# Reading a nanobody interface through its substitutions

The target is a branched-chain amino acid transport system permease protein from Hyphomicrobiales, or possibly one domain of it.

Target sequence: MLPLEYDRSEDRDIIVRDRFDGFRREYLRTLVNPEVIEEHRQSALGQHSEKLERLLIYFRQRPLEQRYAVRAIEPFRRYQVVRLSGRRGVPPRLVDGAIYTSANDARHGLFLRCIRDLLET

The binder is a nanobody of 119 residues.

Starting sequence: EVQLVESGGGLVQAGGSLRLSCAASGFTSGFLLSGWYRQAPGKQRVVVASIFDNGNTLYANSVKGRFTISRDNAKNTVYLQMNSLKPEDTAVYYCARTQFRSGLYIRSWGQGTQVTVSS

The site comprises helical stretches around target residues 34–41 and 105–120, along with a loop at target residues 97–101. Numbering is sequential along each chain and follows no antibody scheme. Residues belong to the binder unless marked as the target's.

All complexes here are computed models, so the structures and binding outcomes are predictions rather than measurements. Each step modifies the parent sequence, meaning the best design so far, and is compared with it.

## CDR1 and CDR2 against the helices

Step 1. Carrying L32→D/L58→Y, the binder is predicted to attach far less firmly. In the parent, L32 rests on target L112, and L58 on target V32, N33, P34 and L119. The variant cannot be placed reliably. Either charge or extra bulk on this largely nonpolar surface could be responsible.

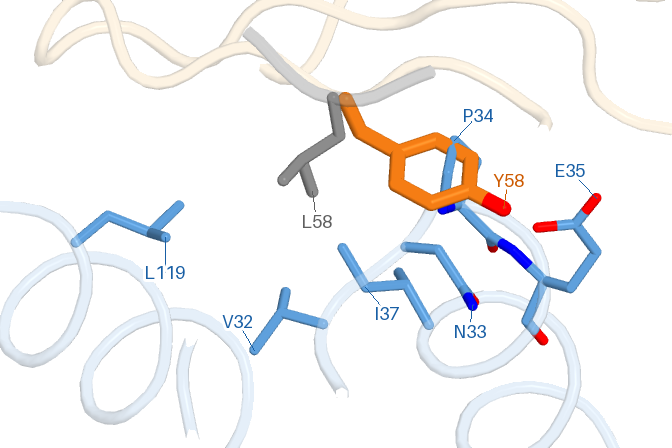
L58→Y is overlaid on the parent's pose near target V32, P34 and L119, with the old side chain gray, the new one orange and target residues blue. Only one of the repeated predictions is pictured each time, with dashes for its possible hydrogen bonds; some don't hold up in repeat predictions, and the text doesn't count them.

Step 2. If F52→E/N56→L is applied, predicted binding drops sharply. F52 normally lies against target I37, L112, I115, R116 and L119, while N56 meets target L119. No dependable pose emerges. A carboxylate probably suits this greasy patch poorly, though the substitutions are not tested separately.

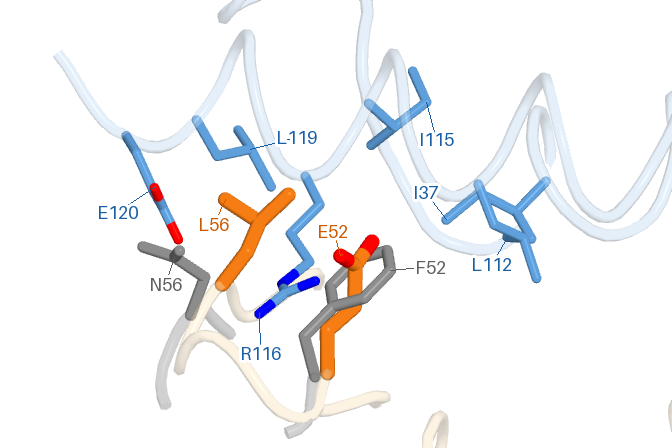
F52→E/N56→L is overlaid on the parent's pose near target I37, L112, I115 and L119.

Step 3. The R107→L variant is predicted to bind much more strongly. R107 forms a salt bridge with target E38 but also sits near the positive target R41. Leucine gives up the bridge and still packs against that arginine, so relief of repulsion plausibly outweighs the loss. Elsewhere, L104 gains contact with target I99, and Y105 loses its hydrogen bond to target R41. This variant becomes the parent sequence.

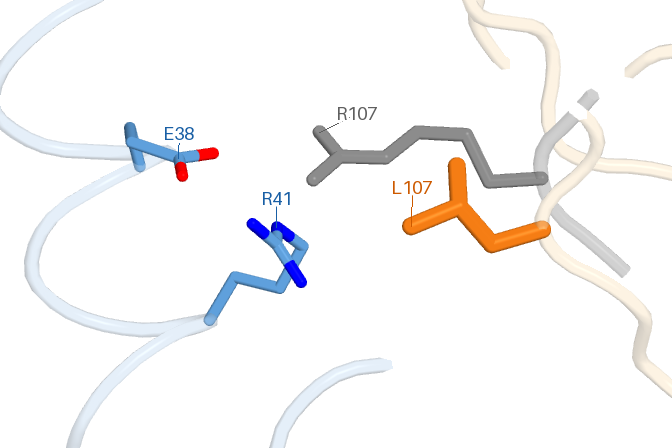
R107→L is shown with target E38 and R41.

Step 4. Compared with the parent sequence, L33→Q/D53→E produces far looser predicted binding. L33 only grazes target I37 and L112, while D53 forms a salt bridge with target R116. Glutamate keeps the charge but lengthens the reach, and glutamine adds polarity. Without a trustworthy pose, the cause remains open.

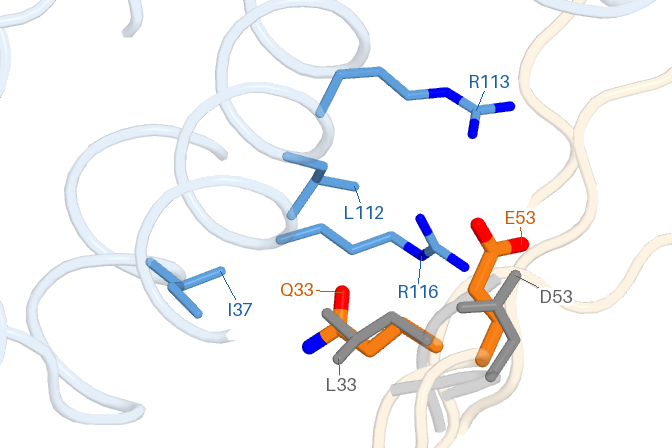
L33→Q/D53→E is overlaid on the parent's pose near target I37, L112 and R116.

## CDR3 along the target loop

Step 5. For this binder, G103→R is predicted to be roughly binding-neutral. The backbone hydrogen bond to target I99 persists, and arginine adds packing and a hydrogen bond to the backbone of target G97. Meanwhile, L58 loses contact with target N33. The parent sequence stays unchanged.

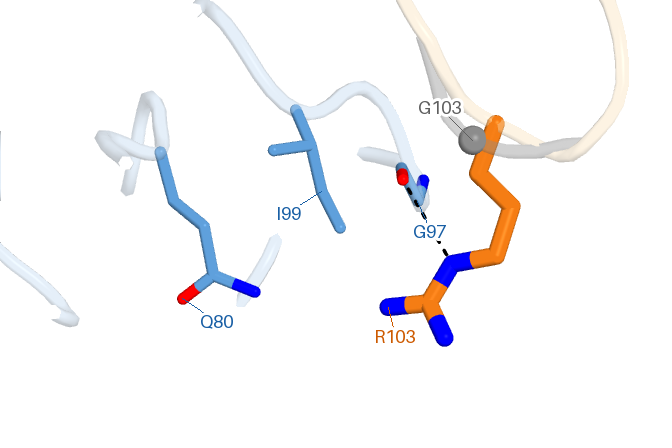
G103→R is shown with target Q80, G97 and I99.

Step 6. Carrying L104→R, the binder is expected to attach much less firmly. Leucine packs against target I99, whereas arginine only brushes target I99 and T101. Y105 also loses its backbone hydrogen bond to target I99, suggesting that nonpolar packing helps hold the two backbones together.

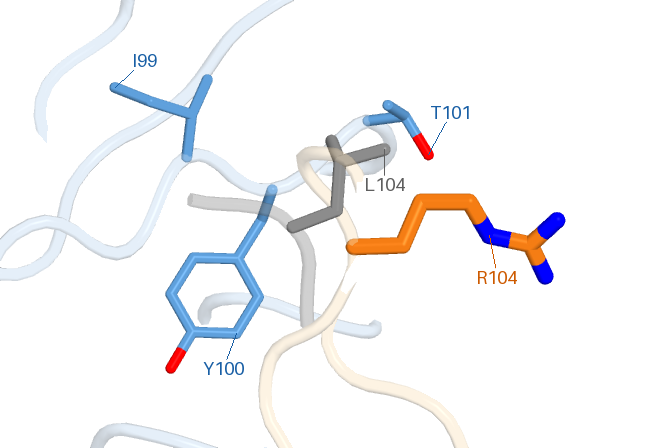
L104→R is shown with target I99, Y100 and T101.

Step 7. If L33→V/G103→N is applied, predicted binding falls steeply. Valine turns a glancing contact with target L112 into packing, asparagine retains the backbone bond to target I99, and D53 gains packing against target R116. These contacts do not explain the loss.

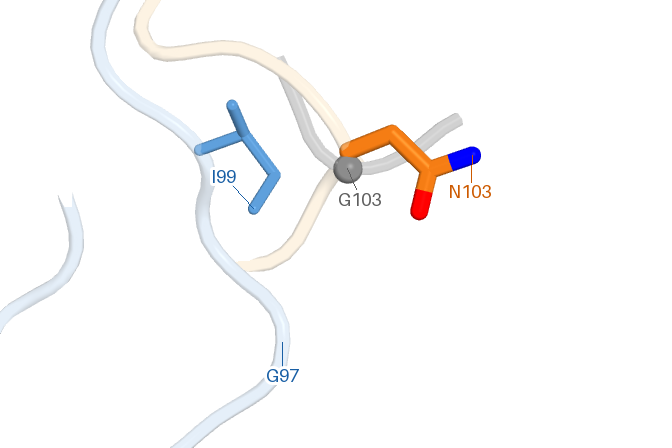
G103→N is shown with target G97 and I99.

Step 8. All told, the D53→I/L104→P variant is predicted to bind far more weakly. Its placement is uncertain. Isoleucine cannot keep the salt bridge to target R116, and proline may distort the backbone where L104 meets target I99. Either could account for the result.

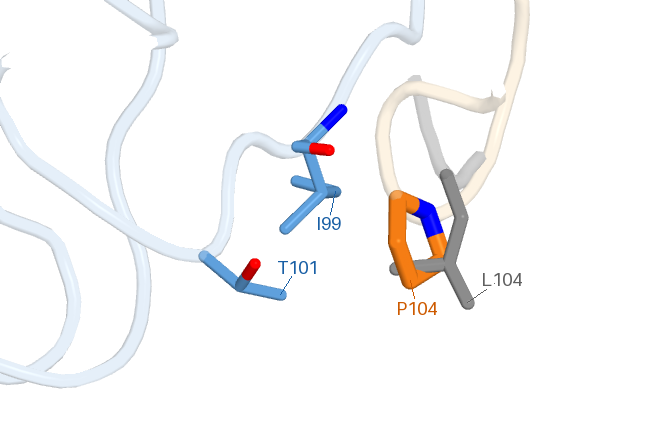
L104→P is overlaid on the parent's pose near target I99 and T101.

Step 9. Relative to the parent sequence, S29→G/L104→K produces much looser modelled binding. Position 29 has no lasting target contact before or after, while lysine largely loses leucine's packing against target I99. This resembles step 6, although added flexibility from glycine may contribute.

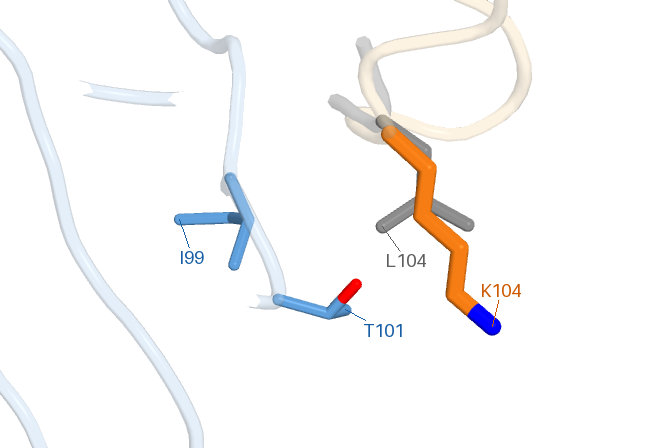
L104→K is shown with target I99 and T101.

## CDR2 and CDR3 across the site

Step 10. S50→W is predicted to hinder binding greatly. Serine lightly touches target P34, whereas tryptophan reaches target I37. However, F52 loses its packing with target I37, Y37 with target E38, and L58 with target N33. The large ring appears to displace its neighbours.

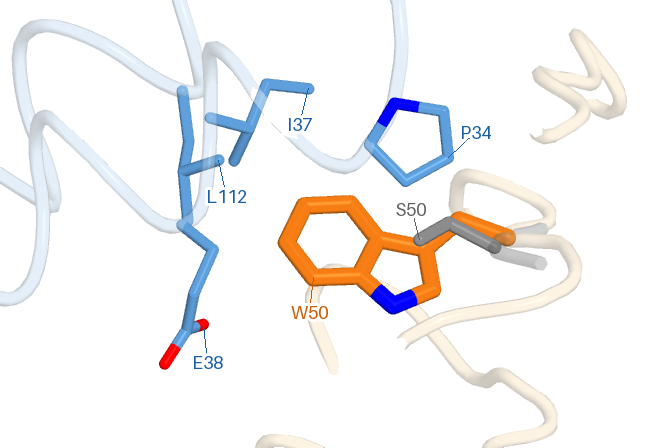
S50→W is shown with target P34, I37, E38 and L112.

Step 11. Carrying N54→T/G103→R, the binder is predicted to attach more firmly. Threonine preserves the contact with target R116 and the hydrogen bond to target E120, and adds packing against that glutamate. R103 engages target G97 and I99 as in step 5. Since G103→R alone is about neutral, the gain probably depends on T54, by itself or together with R103. Both enter the parent sequence.

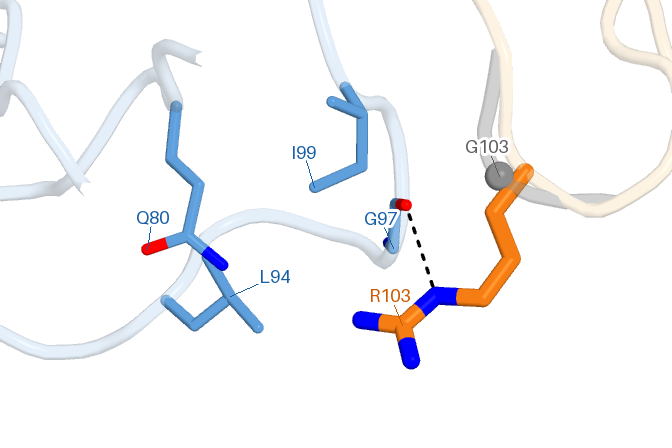
G103→R is shown with target Q80, L94, G97 and I99.

Step 12. If Y105→M is applied, computed binding goes down sharply. Methionine still meets target Y100 and D105, but the backbone bond to target I99 disappears, as does the contact of L33 with target L112. An aromatic ring may help position this stretch of backbone.

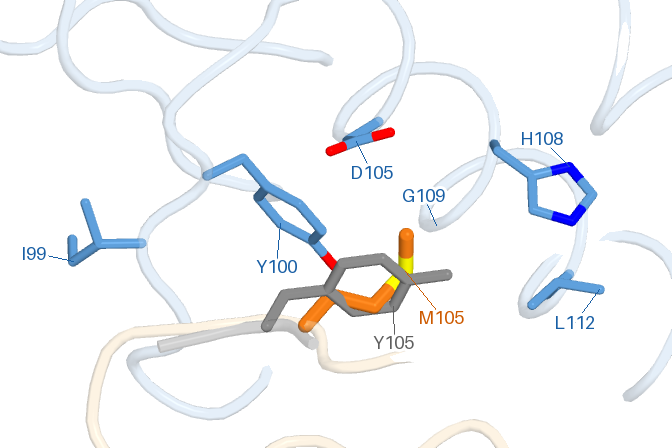
Y105→M is shown with target I99, Y100 and D105.

Step 13. The R103→L variant is predicted to bind more weakly. Leucine keeps the packing against target G97 and the backbone bond to target I99, but its side chain cannot hydrogen-bond to target G97. L33 also loses contact with target L112. Either loss may matter.

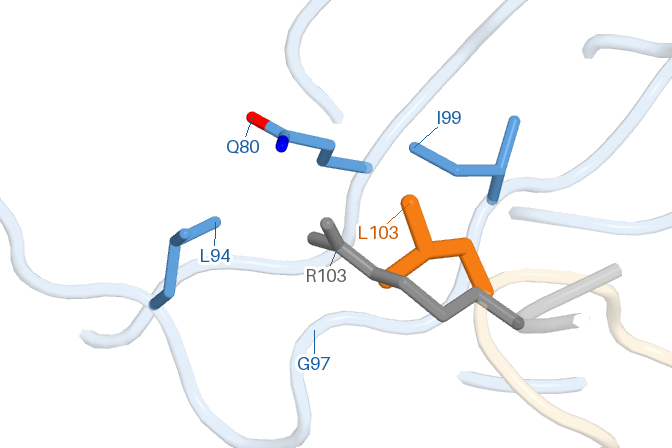
R103→L is shown with target Q80, L94, G97 and I99.

Step 14. Compared with the parent sequence, R103→Y produces looser predicted binding. Tyrosine only skims target G97 and I99, giving up the hydrogen bonds to both. F100 gains packing against target Y100 and R113, apparently too little to compensate.

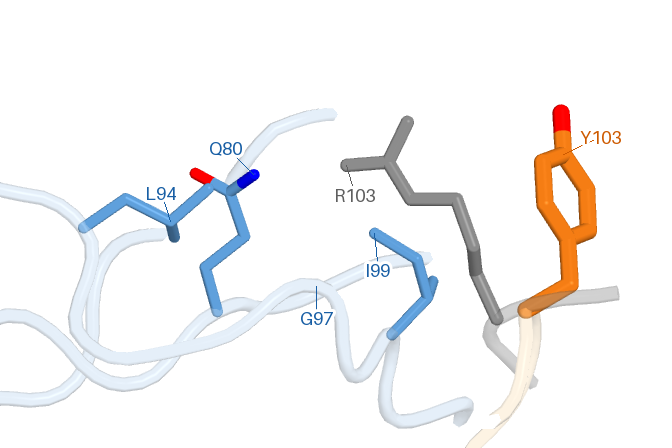
R103→Y is shown with target Q80, L94, G97 and I99.

Step 15. For this binder, T98→E is predicted to help binding. T98 has no persistent target contact in the current parent. The longer glutamate reaches target H108 and forms a hydrogen bond, a likely source of the gain, while V47 picks up contact with target E35. E98 joins the parent sequence.

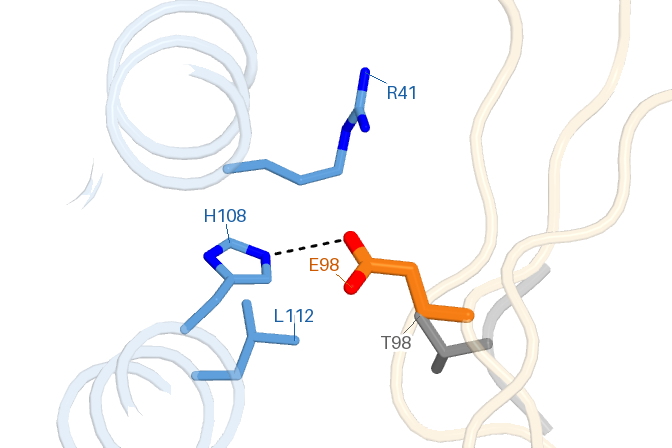
T98→E is shown with target R41, H108 and L112.

## The flanks of the interface

Step 16. Carrying L58→W, the binder is expected to attach far less firmly. Tryptophan keeps leucine's partners and adds target I37 and I115. Yet L32 loses contact with target R116, L33 with target L112, and V47 with target E35. Local bulk seems to compromise the wider fit.

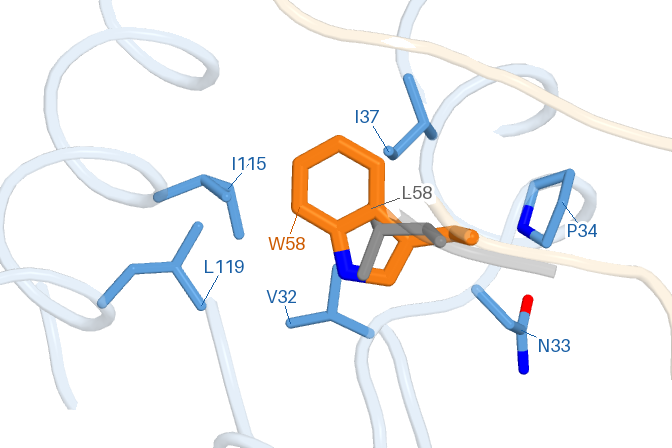
L58→W is shown with target V32, P34, I37, I115 and L119.

Step 17. If Y105→W is applied, predicted binding goes down. Tryptophan retains the backbone bond to target I99 and packing against target Y100, but trades target D105 for target A98. V47 loses its packing with target E35, and R103 with target G97. The penalty is milder than methionine's, consistent with a preference for a ring of tyrosine's size.

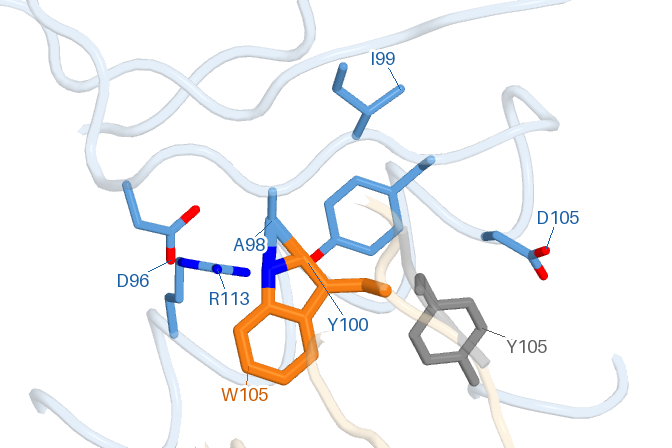
Y105→W is shown with target A98, I99, Y100 and D105.

Step 18. All told, the T54→Y/E98→N variant is predicted to bind much more weakly. Tyrosine still lies against target R116 and E120, but both it and N56 lack the parent's hydrogen bonds to target E120. N98 loses the bond to target H108 and merely grazes target L112, while F52 loses contact with target R116. The cost cannot be assigned to either substitution alone.

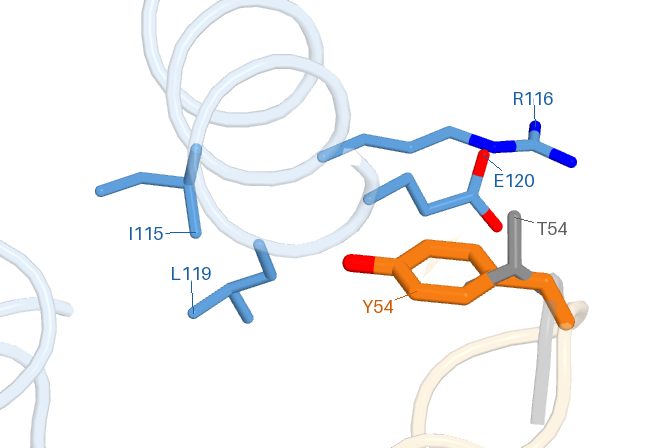
T54→Y is shown with target R116, L119 and E120.

Step 19. Against the parent sequence, L58→F/R103→S produces far looser modelled binding. Phenylalanine keeps leucine's partners. Position 103 loses packing against target G97 but hydrogen-bonds to the backbone of target G97 and I99, and no longer puts a positive charge near target R78. T54 and N56 lose their hydrogen bonds to target E120, which may explain the decline, though which substitution causes it is unclear.

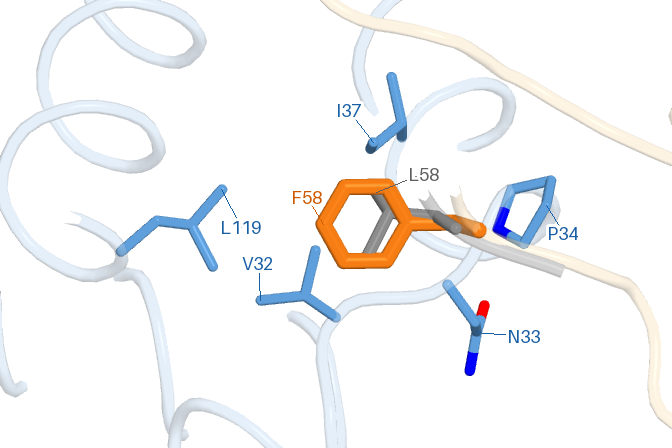
L58→F is shown with target V32, N33, P34 and L119.

## The whole interface

The best-ranked design carries N54→T/T98→E/G103→R/R107→L. Its interface is modelled with confidence, and its predicted binding is far stronger than that of the starting design.

Final sequence: EVQLVESGGGLVQAGGSLRLSCAASGFTSGFLLSGWYRQAPGKQRVVVASIFDTGNTLYANSVKGRFTISRDNAKNTVYLQMNSLKPEDTAVYYCAREQFRSRLYILSWGQGTQVTVSS

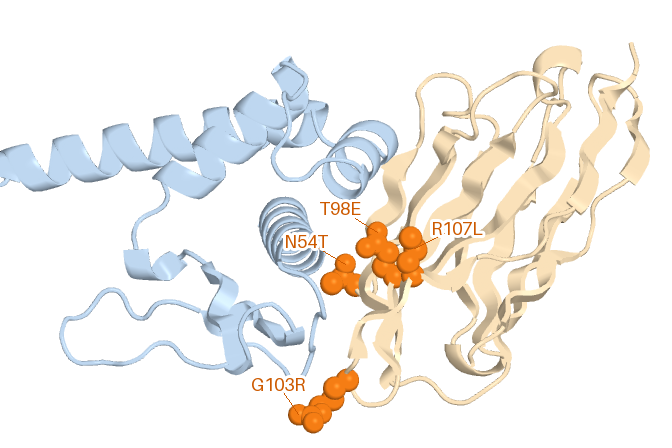
The final complex shows the target in pale blue and the binder in pale orange, with side chains that differ from the start as orange spheres.

On the helical face, the predictions favor a nonpolar core: F52 against target I37, L112, I115 and L119, flanked by leucines at 32, 33 and 58. Polar partners surround it, with D53 pairing with target R116, T54 and N56 with target E120, Y37 with target E38, and E98 with target H108. Beside target R41, they favor an uncharged leucine at 107.

Along the target loop, they favor backbone hydrogen bonds from positions 103 and 105 to target I99, supported by leucine at 104 and tyrosine at 105. At 103, arginine fares better than leucine or tyrosine.

The predictions argue against positive charge at 104 or 107, tryptophan at 50 or 58, and, less certainly, acidic residues in the nonpolar core. They give little reason to add a local contact at the expense of the surrounding fit.